The starting design was a 115-residue nanobody modelled against aldoketomutase from a Poribacteria bacterium, with all three CDR loops and part of the framework touching the target. All complexes described here were computed, and the binding outcomes drawn from them were predictions rather than measurements.

Target sequence: MAVFLHTRVRVSDLDNSINWYCDHLGFKVKSRSDKSPAGNQIVHLELPGNAHTLELTYSPDYDLQVQEDLMHFAIGVPDLVEFCDVLEKAGLEIWPDEWRKQFTTGGMKMAFITDPDGYEVELLERKDAAGDQLDVLKES

Starting nanobody: QVQLQESGGGLVQAGGSLRLSCAASGSIRSFRDRTWYRQAPGKQREWVATMILETYIFYASSVEGRFTLSRDNAKNTVYLQMNSLKPEDTAVYYCNLRQRNVKYWGQGTQVTVSS

Backbone model:
Amino acid sequence: MAVFLHTRVRVSDLDNSINWYCDHLGFKVKSRSDKSPAGNQIVHLELPGNAHTLELTYSPDYDLQVQEDLMHFAIGVPDLVEFCDVLEKAGLEIWPDEWRKQFTTGGMKMAFITDPDGYEVELLERKDAAGDQLDVLKES
Amino acid sequence: QVQLQESGGGLVQAGGSLRLSCAASGSIRSFRDRTWYRQAPGKQREWVATMILETYIFYASSVEGRFTLSRDNAKNTVYLQMNSLKPEDTAVYYCNLRQRNVKYWGQGTQVTVSS
């Protein structure tokens, strides 16, 4: 059985990205390495309860270009309106603009935020968001 | 700079249908969301429908089941099919397309529904 261990993304400012994910999404630093011979700096961020990590890589020689709508991460949270209200108070733009109204008509609660480099993060409501033990994975 | 032009408005009897178009001067594939708003005289702008990343479509409760949002990327056009129209649907309809932090608005198209 295969295991999905991590996803790596390049970042333009490692400490800024660490702070952004940790402060806004509840990630914690799992490991950090600054000893690459090429000058690469690598951090693994983890969400409590999840085995999969987010790897942030800074490389001084890499010209980072994050294309719109190329990919996104999805993070489940137990109360999306409350979560997004906190993010707005912290100064983050939540999109689309009408995300609050959509919850009354579409049934599924979701919104997006954008990280410092342009990587998009989809926020989905999962009332039992307990990492790898989400109820959606339980046998019906 | 993307420019948007709405069309397809007009006068229609209650129960009738109209299809609004929002033609963009460039590719619409890169837009994060595509939204229709409407504004009746003397009222605040009202959200009507949004398509997010071509994956999800949401409607205001007042129009759900009667309006359908769609697009044709080859024609760089977003559509709003409006069926079973009511006098309360009378408004100027605006198209809004959004990239990352940039929003584009059309000039609006008038829809008038007679009783």
């Amino acid at each position: 059985m295969a295991v999905f261990l991590h996803t790596r993304v390049r970042v333009s400012d490692l400490d800024n990205s660490i702070n952004w994910y940790c402060d806004h999404l509840g990630f914690k630093v799992k490991s950090r390495s600054d000893k690459s011979p090429a000058g690469n700096q690598i951090v693994h961020l983890e969400l409590p309860g999840n085995a999969h990590t987010l790897e942030l890589t800074y490389s001084p020689d890499y010209d980072l270009q994050v294309q719109e709508d190329l990919m996104h991460f999805a993070i489940g949270v137990p109360d999306l309106v409350e979560f997004c209200d906190v993010l707005e108070k912290a100064g983050l733009e939540i999109w689309p603009d009408e995300w609050r109204k959509q919850f009354t008509t579409g049934g599924m609660k979701m919104a997006f935020i954008t990280d410092p480099d342009g990587y998009e993060v989809e926020l989905l409501e999962r009332k039992d968001a307990a990492g790898d033990q989400l109820d959606v994975l339980k046998e019906s | 700079q993307v420019q948007l032009q709405e069309s397809g408005g007009g006068l229609v009897q209650a129960g009738g249908s109209l299809r609004l178009s929002c033609a963009a001067s460039g590719s619409i594939r890169s837009f994060r969301d595509r939204t229709w708003y409407r504004q009746a005289p003397g009222k605040q702008r009202e959200w009507v429908a949004t398509m997010i990343l071509e994956t999800y479509i949401f409607y205001a409760s007042s129009v759900e089941g009667r309006f359908t949002l769609s697009r044709d990327n080859a024609k760089n056009t977003v559509y709003l099919q409006m069926n079973s129209l009511k006098p309360e649907d009378t408004a100027v309809y605006y198209c809004n397309l959004r990239q990352r932090n940039v929003k584009y608005w059309g000039q609006g198209t008038q829809v008038t529904v007679s009783s």

With each chain numbered sequentially, binder I52, L53, Y56 and F58 in CDR2 covered a largely hydrophobic patch around target W95, P96, M110 and F112. Salt bridges joined binder R32 to target E120, binder R98 to target E93 and D97, and binder K103 to target D97. This design was the first baseline.

Swapping T to I at position 50 and L to E at position 53 had a neutral predicted effect, leaving the baseline unchanged. Binder I50 still rested on target P96. E53 lost target F112 and brought its negative charge near target D69 and E120, with no evident net cost.

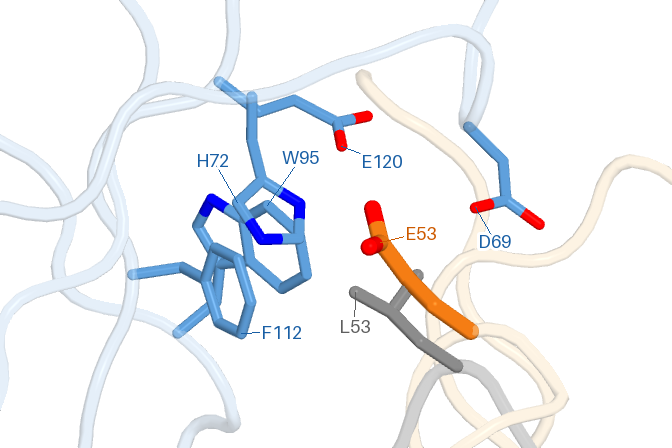
The swap of L to E at position 53 is shown with the old side chain in gray, the new one in orange, and target D69, W95, F112 and E120 in blue. These views use one predicted model apiece and draw its polar contacts as dashes; the description keeps to bonds found in a majority of the models.

For R to L at position 32 with R to E at position 98, the predicted effect was strongly negative. The variant could not be placed reliably on the target. Both arginines had paired with target carboxylates, so removing one charge and reversing the other probably undermined that match.

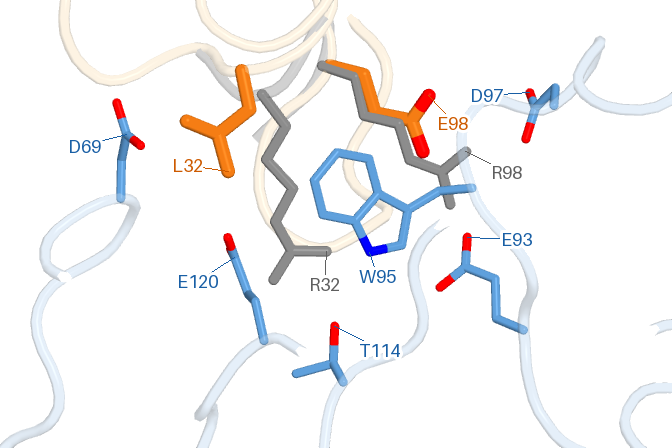
The variant with R to L at position 32 and R to E at position 98 is laid onto the baseline's pose beside target E93, W95, D97 and E120.

Changing F to W at position 58 and N to H at position 101 gave a negative predicted effect. Binder W58 kept target Q102 but lost M110, and binder R32, I52 and L53 also shed contacts. A hydrogen bond from H101 to target E93 apparently did not compensate.

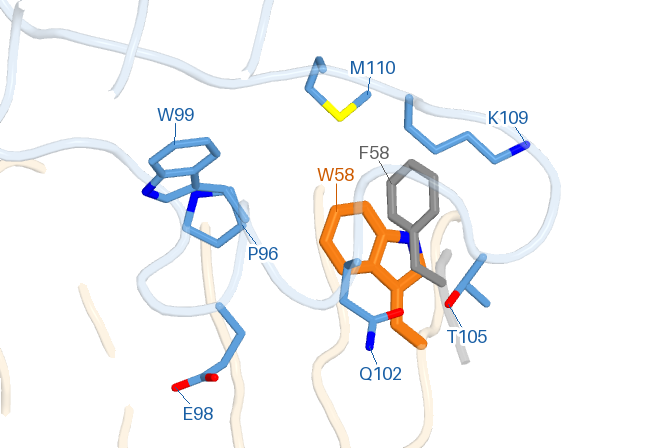
F to W at position 58 is shown with nearby target residues, including Q102 and M110.

A variant with T to Q at position 50 and K to Y at position 103 also had a negative predicted effect. Binder Q50 gained a hydrogen bond to target Q102, but Y103 reduced the salt bridge with target D97 to a hydrogen bond. Binder R32 also switched from target E120 to E93, so altered charge pairing may have contributed.

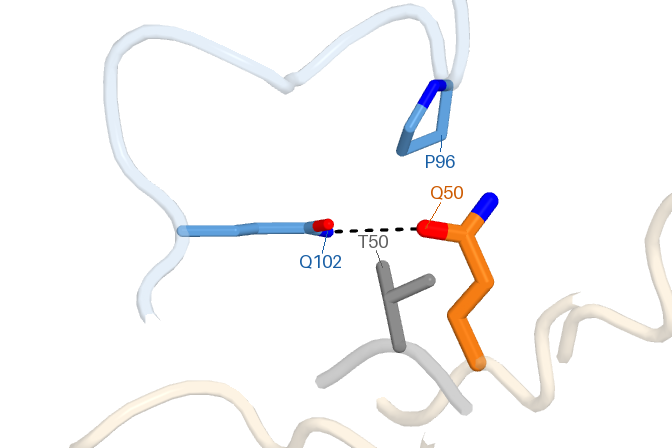
T to Q at position 50 appears beside target P96 and Q102.

With S to A at position 30 and N to L at position 101, the predicted effect was negative. Binder residue 30 only grazed target E68 in either form, and L101 lost a marginal contact with target E93. These contacts did not explain the decline.

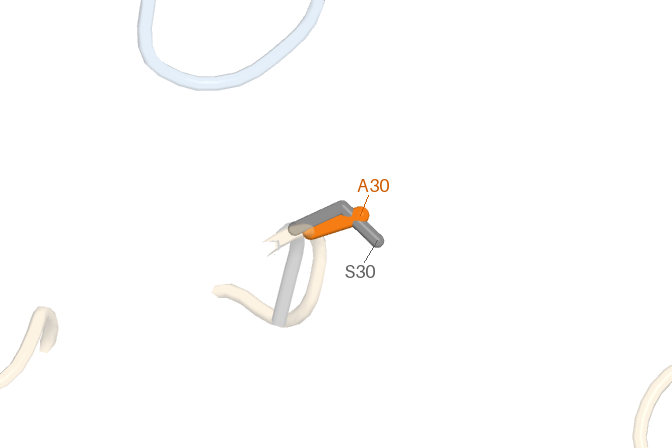
S to A at position 30 is shown with no target residue close enough to be drawn.

Swapping Q to N at position 99 and N to T at position 101 was predicted to be neutral and was not carried forward. The shorter binder N99 still lay against target E68, while binder T101 stayed peripheral.

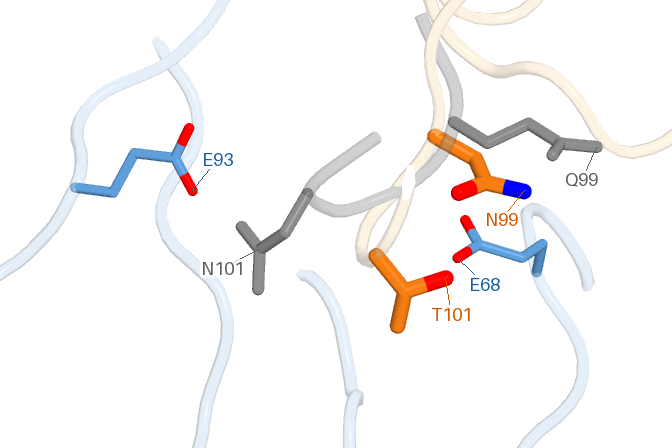
Q to N at position 99 and N to T at position 101 are drawn with target E68 and E93.

The predicted effect of L to Q at position 53 with V to G at position 102 was positive, and this variant became the baseline. Binder Q53 retained leucine's contacts with target D69, W95 and F112 and added hydrogen bonds to H72 and E120. An uncharged amide plausibly suited this acidic rim, although a contribution from binder G102, which made no stable contact, could not be excluded. Binder R32 left target T114 and E120 for E93.

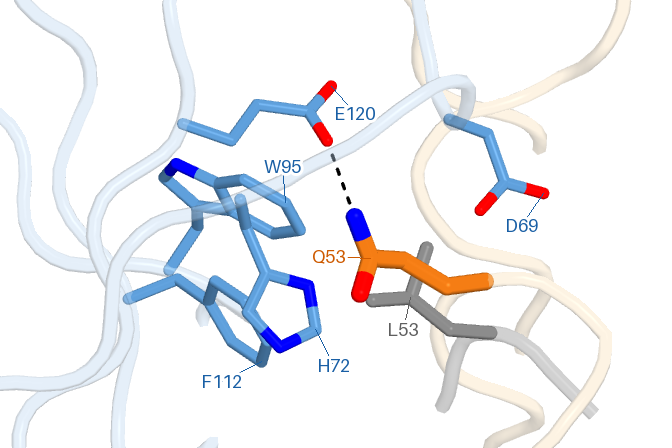
L to Q at position 53 is shown among target D69, H72, W95, F112 and E120.

Swapping Q to H at position 53 and F to Q at position 58 was neutral in prediction, so the baseline stood. Binder H53 hydrogen-bonded to target D69 and E120, apparently filling much of glutamine's role, while Q58 reached target F103 and the backbone of T104.

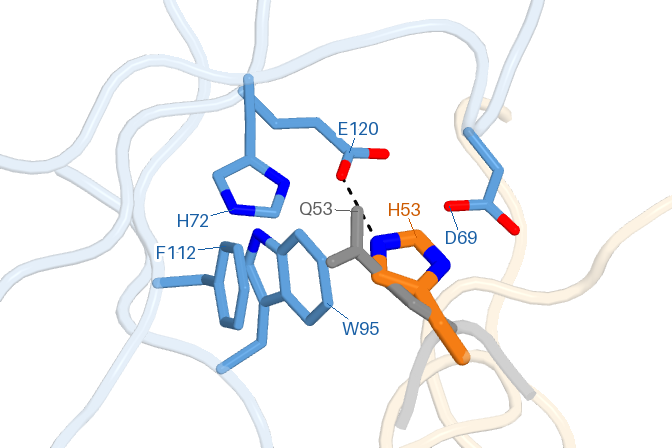
Q to H at position 53 appears with target D69, H72, W95, F112 and E120.

Combining D to S at position 33 with I to L at position 52 had a positive predicted effect, and both swaps were kept. Binder L52 added target W95 to the existing contacts with P96, M110 and F112, while S33 lost target P96. Fuller hydrophobic packing, less negative charge near an acidic surface, or both may have helped.

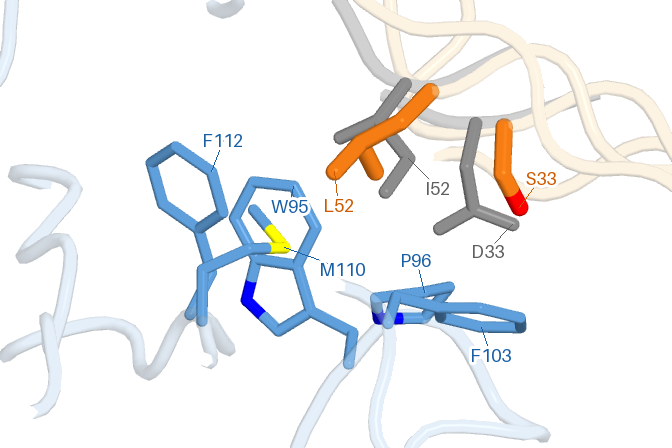
I to L at position 52 and D to S at position 33 are shown beside target W95, P96, M110 and F112.

For R to G at position 32 and R to T at position 98, the predicted effect was strongly negative. Binder G32 lost the arginine's contacts with target E93, W95 and T114. T98 hydrogen-bonded to target D97 but could not form salt bridges, suggesting that these small residues lacked the necessary reach and charge.

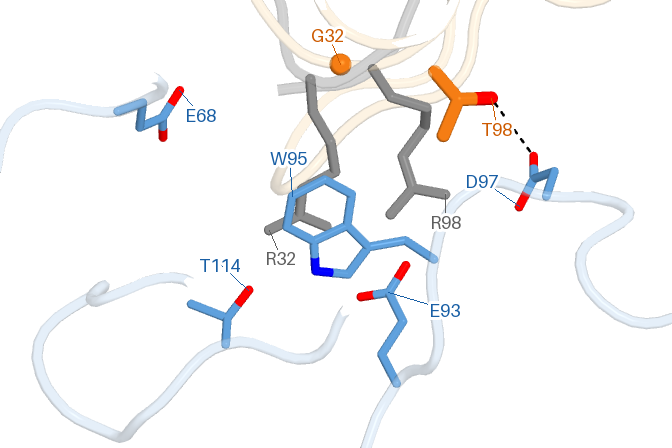
R to G at position 32 and R to T at position 98 are drawn with target E93, W95, D97 and T114.

Changing R to E at position 100 and K to H at position 103 likewise produced a large negative predicted effect. Binder R100 had hydrogen-bonded to the backbone of target V66 and G118 and lain against E68 and T114. E100 lost these contacts and probably repelled target E68, outweighing a new hydrogen bond from binder H103 to target D97.

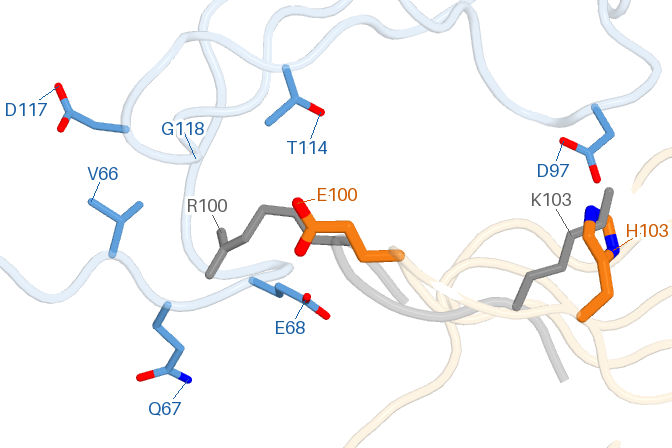
R to E at position 100 and K to H at position 103 appear with target V66, E68, D97, T114 and G118.

The variant with Y to H at position 56 and R to M at position 98 had a neutral predicted effect and was not retained. Binder H56 lost target M110 but hydrogen-bonded to T105, and M98 lay against target E93 and W95. Binder K103 took over the salt bridge to target E93, possibly cushioning the loss of arginine.

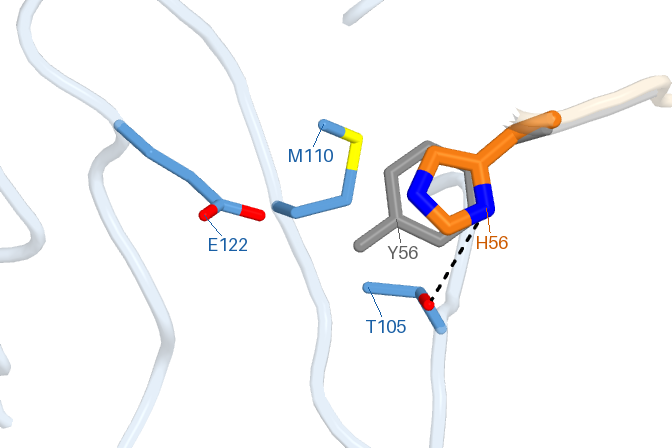
Y to H at position 56 is shown next to target T105, M110 and E122.

Swapping L to F at position 52 and I to L at position 57 gave a positive predicted effect and a new baseline. Binder F52 touched target W95, P96, M110 and F112, as leucine had, but its ring may have filled the patch better. Binder L57 made no persistent contact, while R32 traded target E93 for salt bridges with E68 and E120.

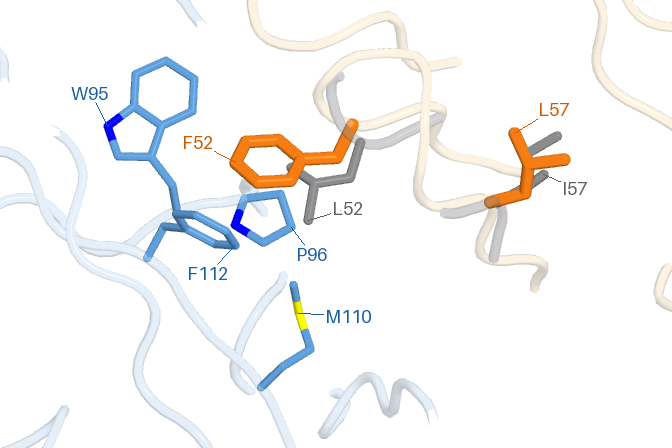
L to F at position 52 and I to L at position 57 are drawn with target W95, P96, M110 and F112.

With F to L at position 52 and T to G at position 55, the predicted effect was strongly negative. The binder shifted on the target, and its L52 missed target W95. Leucine had served in an earlier baseline, so glycine may have added to the damage by loosening CDR2, despite making no stable contact itself.

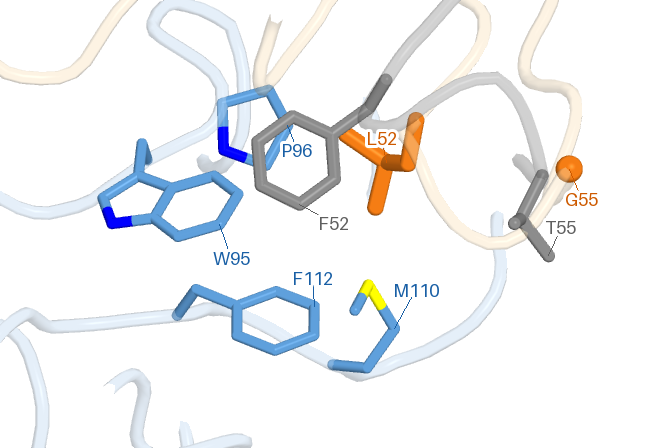
F to L at position 52 and T to G at position 55 appear with target W95, P96, M110 and F112.

Pairing S to M at position 33 with R to I at position 98 had a large negative predicted effect. Binder M33 gained packing against target W95, P96 and D97, but I98 kept only target W95. The lost salt bridges at position 98, and that between binder R32 and target E120, probably mattered more.

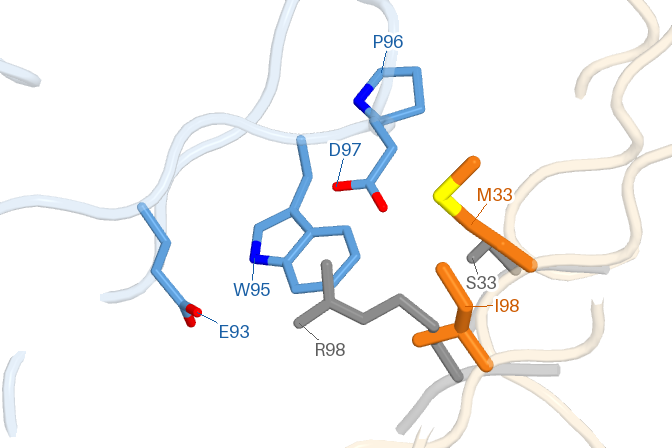
R to I at position 98 and S to M at position 33 are shown beside target E93, W95, P96 and D97.

For R to K at position 32 with R to Y at position 98, the predicted effect was again strongly negative. Both binder residues still touched target W95, and Y98 hydrogen-bonded to target E93, but neither formed salt bridges. Lysine kept the charge yet apparently could not reproduce arginine's bonding geometry.

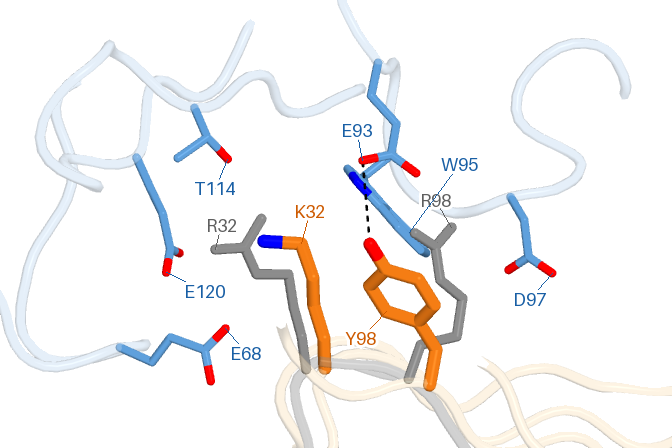
R to K at position 32 and R to Y at position 98 are drawn with target E68, E93, W95, D97, T114 and E120.

Changing F to L at position 58 and R to K at position 98 had a negative predicted effect. Binder K98 preserved the salt bridges to target E93 and D97, whereas L58 left target F103 and M110 for Q102. Lost aromatic packing was a plausible cause, though the swaps were not separated.

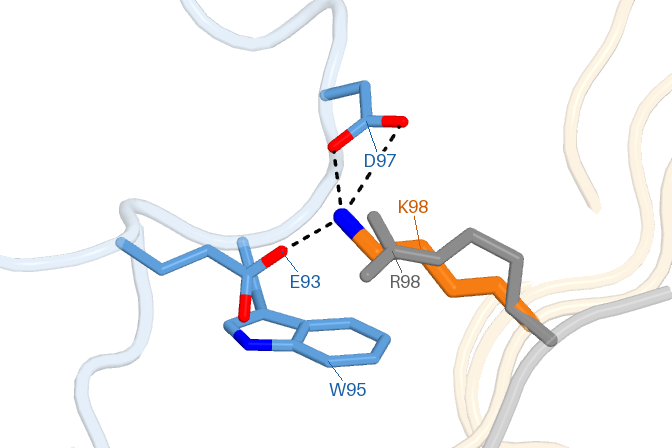
R to K at position 98 appears beside target E93, W95 and D97.

The best design carried D to S at position 33, I to F at position 52, L to Q at position 53, I to L at position 57 and V to G at position 102. Their combined predicted effect relative to the start was strongly positive, and the interface was modelled with confidence.

Final nanobody: QVQLQESGGGLVQAGGSLRLSCAASGSIRSFRSRTWYRQAPGKQREWVATMFQETYLFYASSVEGRFTLSRDNAKNTVYLQMNSLKPEDTAVYYCNLRQRNGKYWGQGTQVTVSS

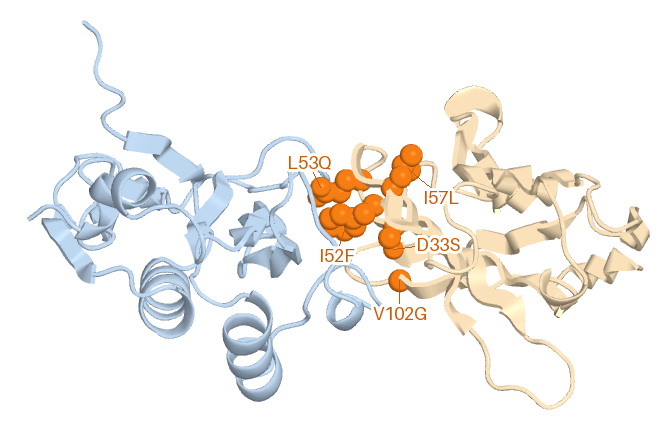
The whole final complex is shown with the target in pale blue, the binder in pale orange, and the side chains that differ from the start as orange spheres.

Overall, the predictions favored a hydrophobic center bordered by basic and polar side chains. The preferred binder had phenylalanine at position 52 over target W95, P96, M110 and F112, aromatic residues alongside at positions 56 and 58, and an uncharged hydrogen-bond donor at position 53 facing target E120. It kept arginines at positions 32 and 98 for the target's carboxylates and at position 100 for its backbone, although methionine at 98 was tolerated in one variant. Because swaps came in pairs, these individual preferences remained inferences. The predictions argued against replacing binder R32 and R98 together, placing an acid at position 98 or 100, putting tryptophan or leucine at 58, or combining a smaller residue at 52 with glycine at 55.